# Reading a nanobody interface with a PRC-barrel protein

A tyrosine on a helix is the landmark of this binding site, and all three binding loops (CDRs) of the starting nanobody touch it. It belongs to the target, a PRC-barrel domain-containing protein from Aerosakkonema funiforme. All structures and binding effects described here are computed predictions, not measurements.

Target sequence: MAFLRIDEFYPNYRKKLFGGDDIKGLAVYASGTDREIGIVLDALVDWDGRFQYLVIDTSSWGFAKKVLLPINSCLVDYEERRVYADGINKQKIQYLPDYYSTEQVDEDYEEQVRLIYEMQDANYLLAEQKQTISYHH

Starting binder: EVQLVESGGGLVQAGGSLRLSCAASGSISGANMAGWYRQAPGKQRVVVASILGDGYLLYSNSVKGRFTISRDNAKNTVYLQMNSLKPEDTAVYYCWLVTKSRKLYWGQGTQVTVSS

Predicted complex (target, then binder):
């Protein structure tokens, strides 16, 4: 399935979809922290206009790359002008594929993104086991 | 063009263990990432575990604390140690590999059946 940039699908989307607000330029934070990881550069929609991905500039974390963030892995807060990304860290950004254009985003590309975002870090597993042990002692 | 062949599946009682192996036909040294997914009958495929190129480990919530992924670059093999197996772990397990050049390959699968 091909994707479109939000401007290509709906050139005046800010006036119609967000009451004048724009998803582009929102700061992206790792969920549950005050750590800004990047800025939203673009949004990708399917042919029905449903948001699928945000394009994130990760230079705030020292990477010279843009990555896709699945919309289902984030929470957009227009009041605070922030996006909170679930389950992102520097190790994941390092291994995510670079984004340059929508033509690049085929099924293979999407699967590589999914193979990273659908899982928990090993450190999370260790912390959860520690909490379980504490309740039993 | 990398071929992946899984082995080590079988029938095991709940609480038991299995070790899956995934042999690659080419070098896995420098691979971007490798891992496992599974598919139960009538269900969508779900990712189980990943190992990134630097050795960083990722697991799904459903297998955390029970499964361990590892790799042996000298043998071009990726492993999945499955402990404390449950009937809901019953599925065909497939390995996958993303090479240095970011090509994604899938294996043909090995059946794991966990009886109660």
């Amino acid at each position: 399935m091909a994707f479109l940039r939000i401007d290509e699908f709906y050139p005046n989307y800010r006036k119609k979809l967000f009451g004048g607000d724009d998803i582009k330029g929102l700061a992206v934070y790792a969920s549950g922290t005050d750590r800004e990881i990047g800025i939203v550069l673009d949004a990708l929609v399917d042919w029905d206009g449903r948001f699928q991905y945000l394009v994130i500039d990760t230079s705030s974390w020292g990477f010279a790359k843009k990555v896709l963030l699945p919309i289902n892995s984030c929470l957009v807060d227009y009041e605070e002008r922030r996006v909170y990304a679930d389950g992102i860290n520097k190790q994941k950004i390092q291994y995510l594929p670079d984004y340059y254009s929508t033509e690049q985003v085929d099924e293979d590309y999407e699967e590589q993104v999914r193979l990273i975002y659908e899982m928990q870090d090993a450190n999370y597993l260790l912390a959860e086991q520690k909490q379980t042990i504490s309740y039993h002692h | 063009e990398v071929q992946l062949v899984e082995s080590g599946g079988g029938l095991v009682q709940a609480g038991g263990s299995l070790r899956l192996s995934c042999a690659a036909s080419g070098s896995i040294s420098g691979a971007n990432m490798a891992g496992w997914y599974r598919q139960a009958p009538g269900k969508q495929r779900v990712v189980v575990a990943s190992i990134l190129g630097d050795g960083y480990l990722l697991y799904s919530n459903s297998v955390k604390g029970r499964f361990t992924i590892s790799r042996d670059n000298a043998k071009n093999t990726v492993y999945l140690q499955m402990n404390s197996l449950k009937p809901e772990d019953t599925a065909v397990y497939y390995c996958w590999l993303v090479t240095k050049s970011r090509k994604l390959y899938w294996g043909q699968g090995t059946q794991v059946t966990v009886s109660s």

Residues are numbered sequentially along each chain, not by an antibody scheme. The landmark is target Tyr95. Nearby, a target helix presents Asp108, Glu111, Gln112, Leu115 and Ile116, then gives way to a loop containing Met119 through Ala122.

Each variant is made from and compared with the reference, meaning the best design so far.

## Ser50Val and Ser101Pro

Binder Ser50, in CDR2, hydrogen-bonds to the backbone of target Leu115 and rests against target Met119. Binder Ser101, in CDR3, has no steady contact. The prediction for this pair is a setback, and the starting design remains the reference.

The variant finds no reliable placement on the target, so there are no contacts to show which change is responsible.

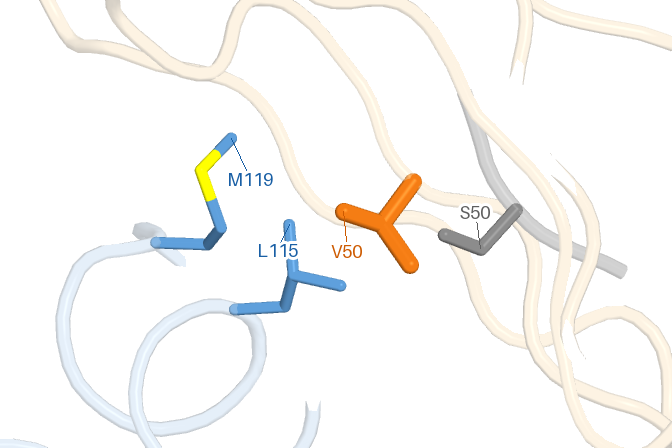
Ser50Val, with the old side chain in gray, the new one in orange, and target Leu115 and Met119 in blue. In every panel, a dashed line is a polar contact in that particular model; the text counts only contacts that most of the models share.

## Leu104Asn

Binder Leu104, in CDR3, lies against target Glu111 and Leu115. With Leu104Asn, the binder is predicted to end up binding about as well as before, so the reference stays.

The asparagine sits against target Asp108 instead. Contacts elsewhere are both gained and lost, and may roughly cancel.

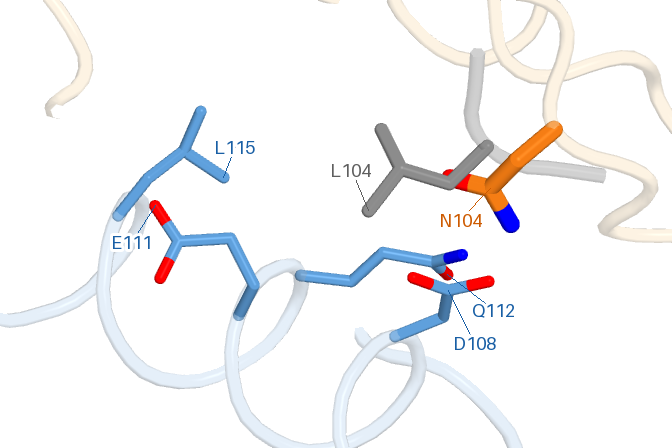
Leu104Asn beside target Asp108, Glu111, Gln112 and Leu115.

## Ser101Pro and Leu104Ser

Proline replaces binder Ser101, which has no regular partner, and serine replaces Leu104, the neighbor of target Glu111 and Leu115. All told, this variant is predicted to bind more strongly, and it becomes the reference.

Binder Ser104 hydrogen-bonds to target Asp108, while Pro101 makes no lasting contact. A hydroxyl plausibly suits this acidic patch better than leucine does, and proline may stiffen CDR3, but this comparison cannot divide the credit.

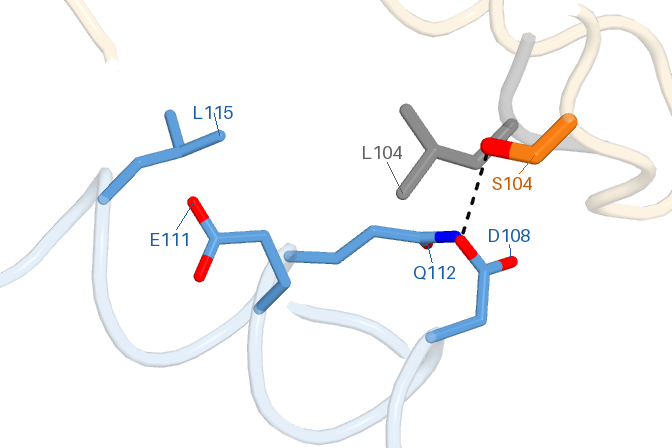
Leu104Ser beside target Asp108, Glu111, Gln112 and Leu115.

## Leu52Ser

In the reference, CDR2 residue Leu52 touches both target Tyr95 and Ile116. In this model, Leu52Ser appears to leave the binder far worse at binding, and the change is dropped.

No dependable bound arrangement emerges. A small polar side chain probably cannot replace leucine between an aromatic ring and a hydrocarbon surface.

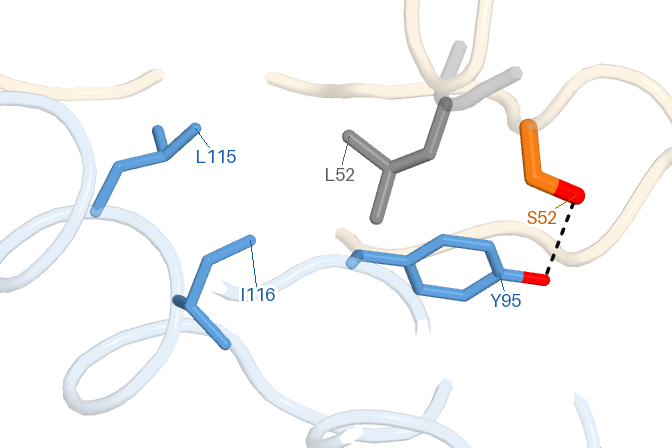
Leu52Ser with target Tyr95, Leu115 and Ile116.

## Met33Ser

Binder Met33 reaches from CDR1 to target Gln112 and Ile116. Predicted affinity after Met33Ser stands far below that of the reference, so methionine stays.

Serine makes no steady contact, and binder Trp96 and Arg102 also lose interactions with target Gln112. The long, flexible methionine likely fills space against the helix and helps position CDR3.

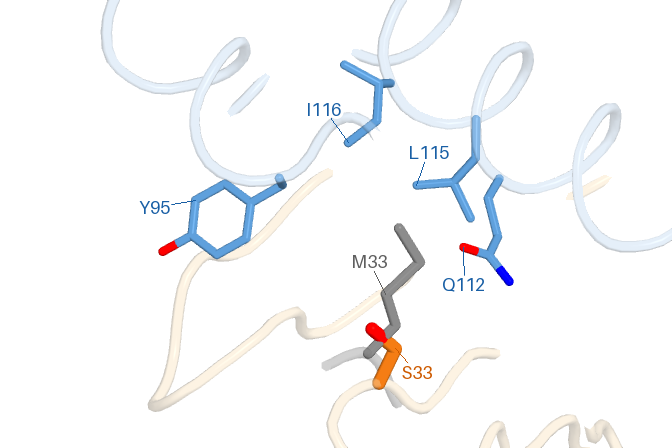
Met33Ser with target Tyr95, Gln112, Leu115 and Ile116.

## Leu52Val and Leu58Ser

Both changes shorten CDR2 side chains: Leu52 touches target Tyr95 and Ile116, and Leu58 touches target Leu115, Met119 and Asp121. In summary, the computed effect is neutral, and neither is kept.

The binder shifts its position, with Val52 against target Tyr95 and Met119, and Ser58 against that same methionine. Binder Gly55 gains a backbone hydrogen bond to target Ala122. Valine preserves hydrophobic character, and the rearrangement may compensate for the lost bulk.

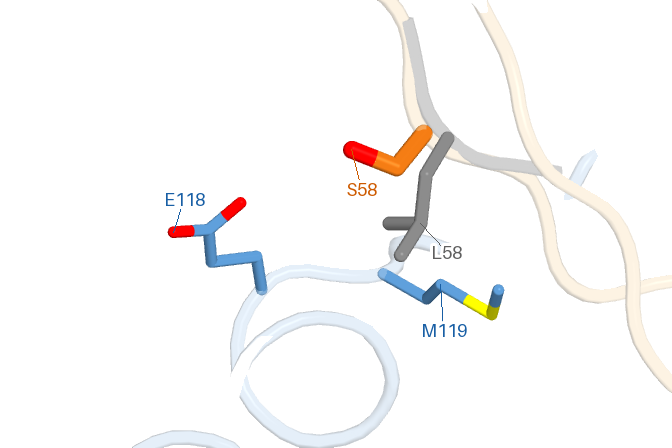
Leu58Ser near target Glu118 and Met119, with the old binder laid onto the new pose.

## Leu52Asn

Binder Leu52, between target Tyr95 and Ile116, now becomes a polar residue of similar size. With Leu52Asn, the binder is expected to end up binding far worse, and leucine is retained.

The variant cannot be placed with confidence. Since serine also fares badly while the valine-containing variant holds level, this position seems to need a nonpolar surface, with size alone insufficient.

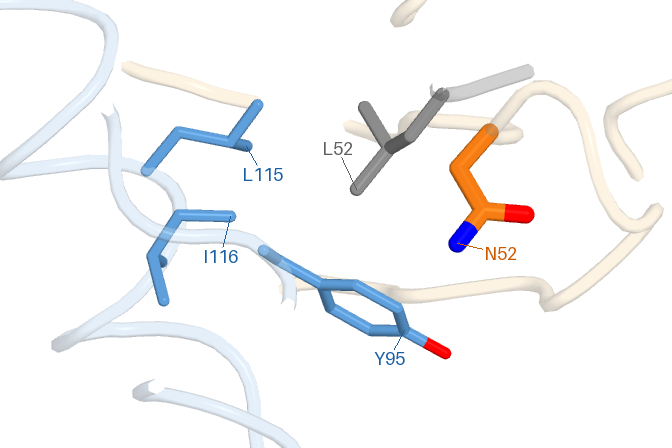
Leu52Asn with target Tyr95, Leu115 and Ile116.

## Asp54Trp and Ser104Tyr

Binder Asp54, in CDR2, hydrogen-bonds to target Tyr95, as binder Ser104 does to target Asp108. Both become large aromatics. All told, the variant is predicted to bind far more weakly, and it is set aside.

There is no trustworthy complex to inspect. Either ring might crowd the interface, but their effects cannot be separated.

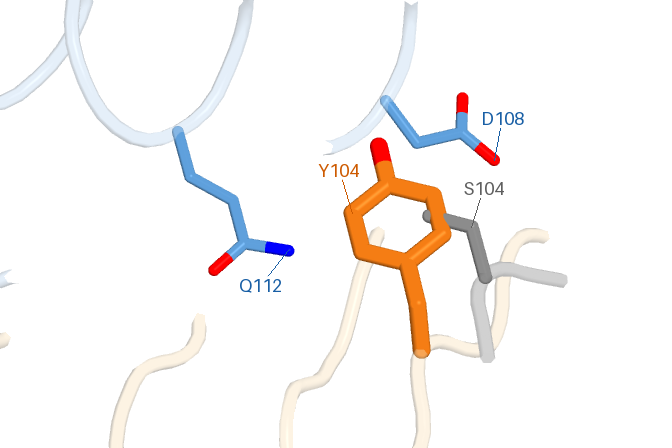
Ser104Tyr with target Asp108 and Gln112.

## Ser50Val

In the current reference, binder Ser50 only grazes target Leu115 and Met119. In this model, Ser50Val appears to leave the binder better at binding, and the variant becomes the reference.

Valine settles against both hydrophobic residues, and binder Val47 regains contact with target Leu115. Recall that Val50 and Pro101 together were a setback in the first variant, which differs from this one only in having leucine at 104. Serine there is thus the better partner, and any benefit from valine's packing seems to depend on how the rest of the binder meets the helix.

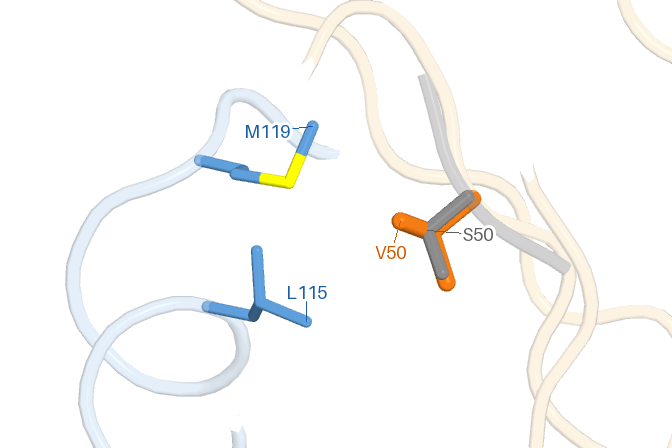
Ser50Val with target Leu115 and Met119.

## Val98Trp

Binder Val98, in CDR3, sits against target Gln112. Computed affinity after Val98Trp falls far below that of the reference, so valine stays.

Tryptophan still touches that glutamine, but binder Arg102 loses its packing against target Pro97 and Gln112. The bulky ring probably displaces its neighbors without finding a new partner.

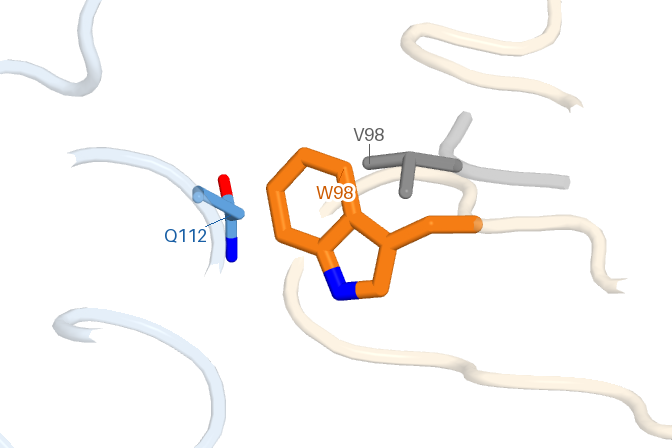
Val98Trp with target Gln112.

## Asp54Ser

Binder Asp54 leans on target Tyr95 and hydrogen-bonds to it through both backbone and side chain. The prediction for Asp54Ser is a neutral change, which is not carried forward.

Serine keeps the packing and the backbone bond, suggesting that the carboxylate's own hydrogen bond contributes little.

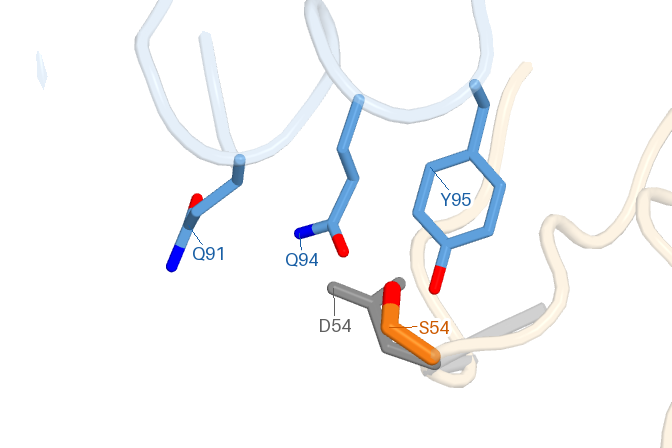
Asp54Ser with target Gln91, Gln94 and Tyr95.

## Tyr59Asp

Binder Tyr59, in CDR2, pairs backbone to backbone with target Gln120. As for Tyr59Asp, the binder is predicted to end up binding better, making this the new reference.

Aspartate keeps the same bond, as one would expect of a main-chain interaction, while binder Asp54 loses its contacts with target Tyr95. These contacts do not explain the gain.

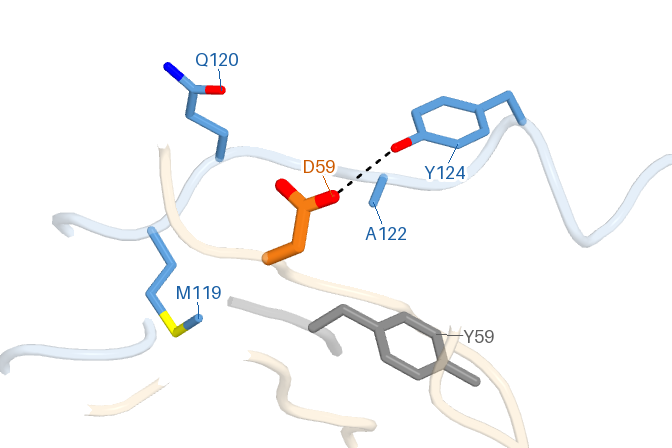
Tyr59Asp with target Met119, Gln120, Ala122 and Tyr124.

## Arg102Ser

Binder Arg102, in CDR3, now rests on target Pro97. All told, the Arg102Ser variant is expected to bind about the same, and the reference is unchanged.

Serine gives up the proline contact, but its backbone hydrogen-bonds to target Gln112. The trade may be even, and a positive charge seems unnecessary here.

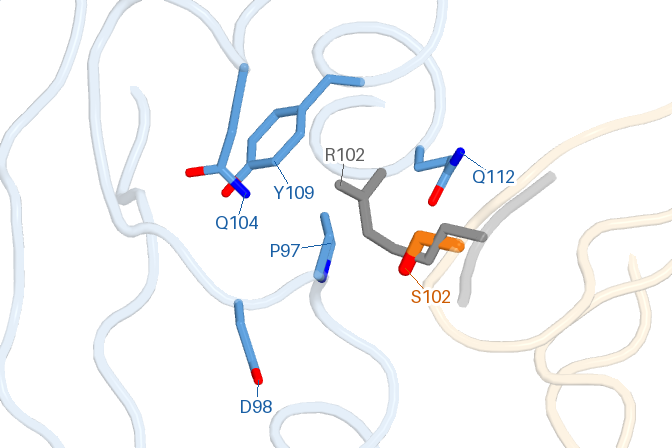
Arg102Ser with target Pro97, Asp98, Gln104, Tyr109 and Gln112.

## Leu52Gly

This change removes the side chain with which binder Leu52 bridges target Tyr95 and Ile116. In this model, Leu52Gly appears to leave the binder much worse at binding, and it is discarded.

Glycine scarcely reaches the tyrosine. Binder Asp54 and Tyr56 pick up contacts with target Tyr95, but these apparently cannot replace the hydrophobic bridge.

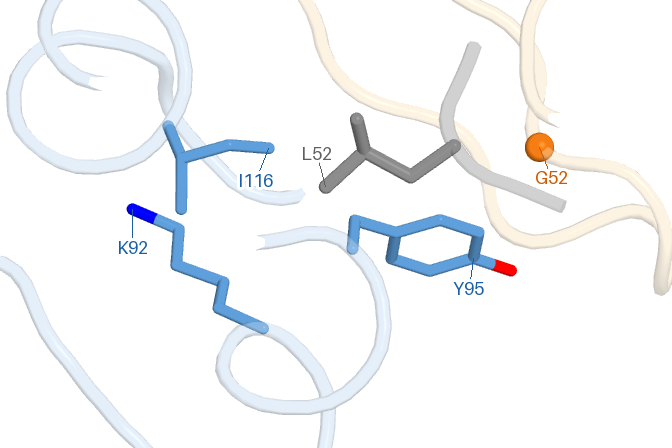
Leu52Gly with target Lys92, Tyr95 and Ile116.

## Val98Thr and Lys100Gly

In the binder's CDR3, Val98 touches target Gln112, while Lys100 has no consistent partner. Predicted affinity after the two changes stands about level with that of the reference, and neither is adopted.

Threonine, close to valine in shape, keeps the packing and adds a hydrogen bond to target Gln112, which also bonds to the new glycine's backbone. Losses elsewhere, including the bond from binder Asn32 to the backbone of target Tyr95, may offset these gains.

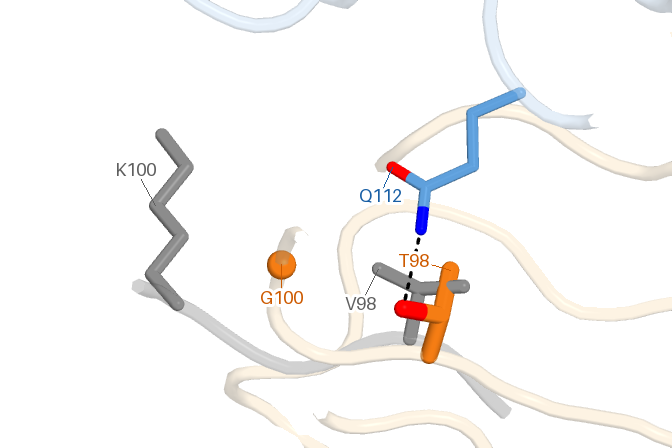
Val98Thr and Lys100Gly with target Gln112.

## Gly55Phe

Binder Gly55, in CDR2, has no stable contact with the target. In summary, Gly55Phe is a predicted setback, so glycine remains.

The ring touches target Gln91, Lys92, Tyr95 and Met119 through Asp121. However, the binder shifts, and its framework residues Tyr37 and Val47 lose their packing with target Glu111 and Met119, respectively. Making room for the ring probably costs more than its contacts return.

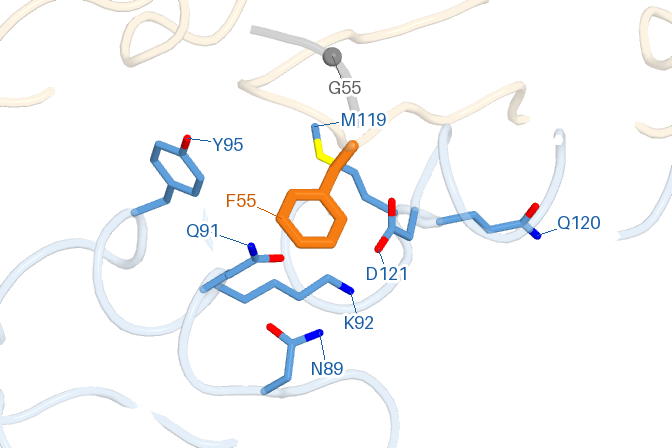
Gly55Phe among target Asn89, Gln91, Lys92, Tyr95 and Met119 through Asp121, with the old binder laid onto the new pose.

## Leu57Trp and Asp59Gln

Binder Leu57 and Asp59, both in CDR2, form backbone hydrogen bonds with target Ala122 and Gln120, respectively. With this pair, the binder is predicted to end up binding worse, and the reference holds.

Both bonds survive, and tryptophan adds packing against target Ala122, but binder Leu52 loses touch with target Ile116. That loss may matter, though neither change can be blamed alone.

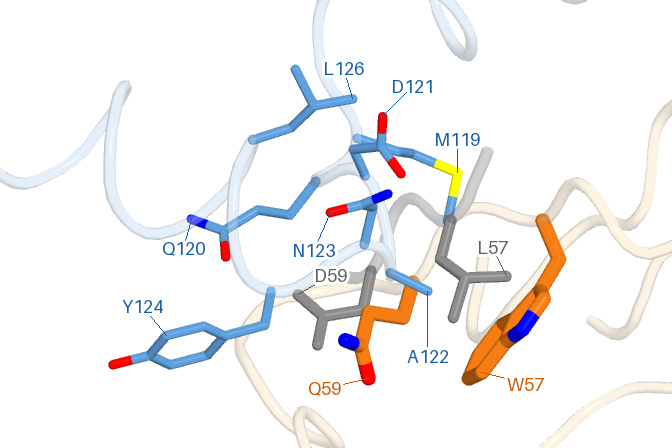
Leu57Trp and Asp59Gln with target Met119 through Tyr124 and Leu126.

## The resulting design

The best design carries Ser50Val, Tyr59Asp, Ser101Pro and Leu104Ser. It is predicted to bind far better than the starting nanobody, and its interface is modeled with confidence.

Final binder: EVQLVESGGGLVQAGGSLRLSCAASGSISGANMAGWYRQAPGKQRVVVAVILGDGYLLDSNSVKGRFTISRDNAKNTVYLQMNSLKPEDTAVYYCWLVTKPRKSYWGQGTQVTVSS

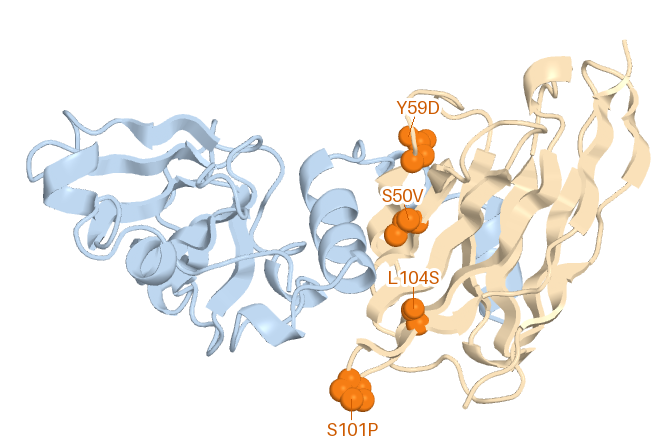
The whole final complex, with the target in pale blue, the binder in pale orange and the side chains that differ from the start as orange spheres.

## What this target wants from a binder

The predictions favor a hydrophobic center over target Tyr95, Leu115, Ile116 and Met119. Binder Leu52 and Met33 have the clearest support: position 52 appears to need a nonpolar side chain, and 33 one long enough to reach the helix. Binder Val47, Leu58 and Trp96 extend this surface, and Val50 helps when Pro101 and Ser104 are present.

Around that center, they favor polar contacts, notably a small hydroxyl-bearing residue at binder position 104 facing target Asp108. Binder Tyr37 bonds to target Glu111, and binder Tyr56 to target Asn89 and Asp121, although neither tyrosine is varied here. Binder positions 57 and 59 hold the target loop through their backbones, with aspartate preferred to tyrosine at 59 for reasons that remain unclear.

The predictions disfavor serine, asparagine or glycine at binder position 52, serine at 33, and large rings at 55 and 98. Aromatics at 54, 57 and 104 are suspect too, but appear only in paired changes. An added contact seems worth having only when the rest of the interface can accommodate it.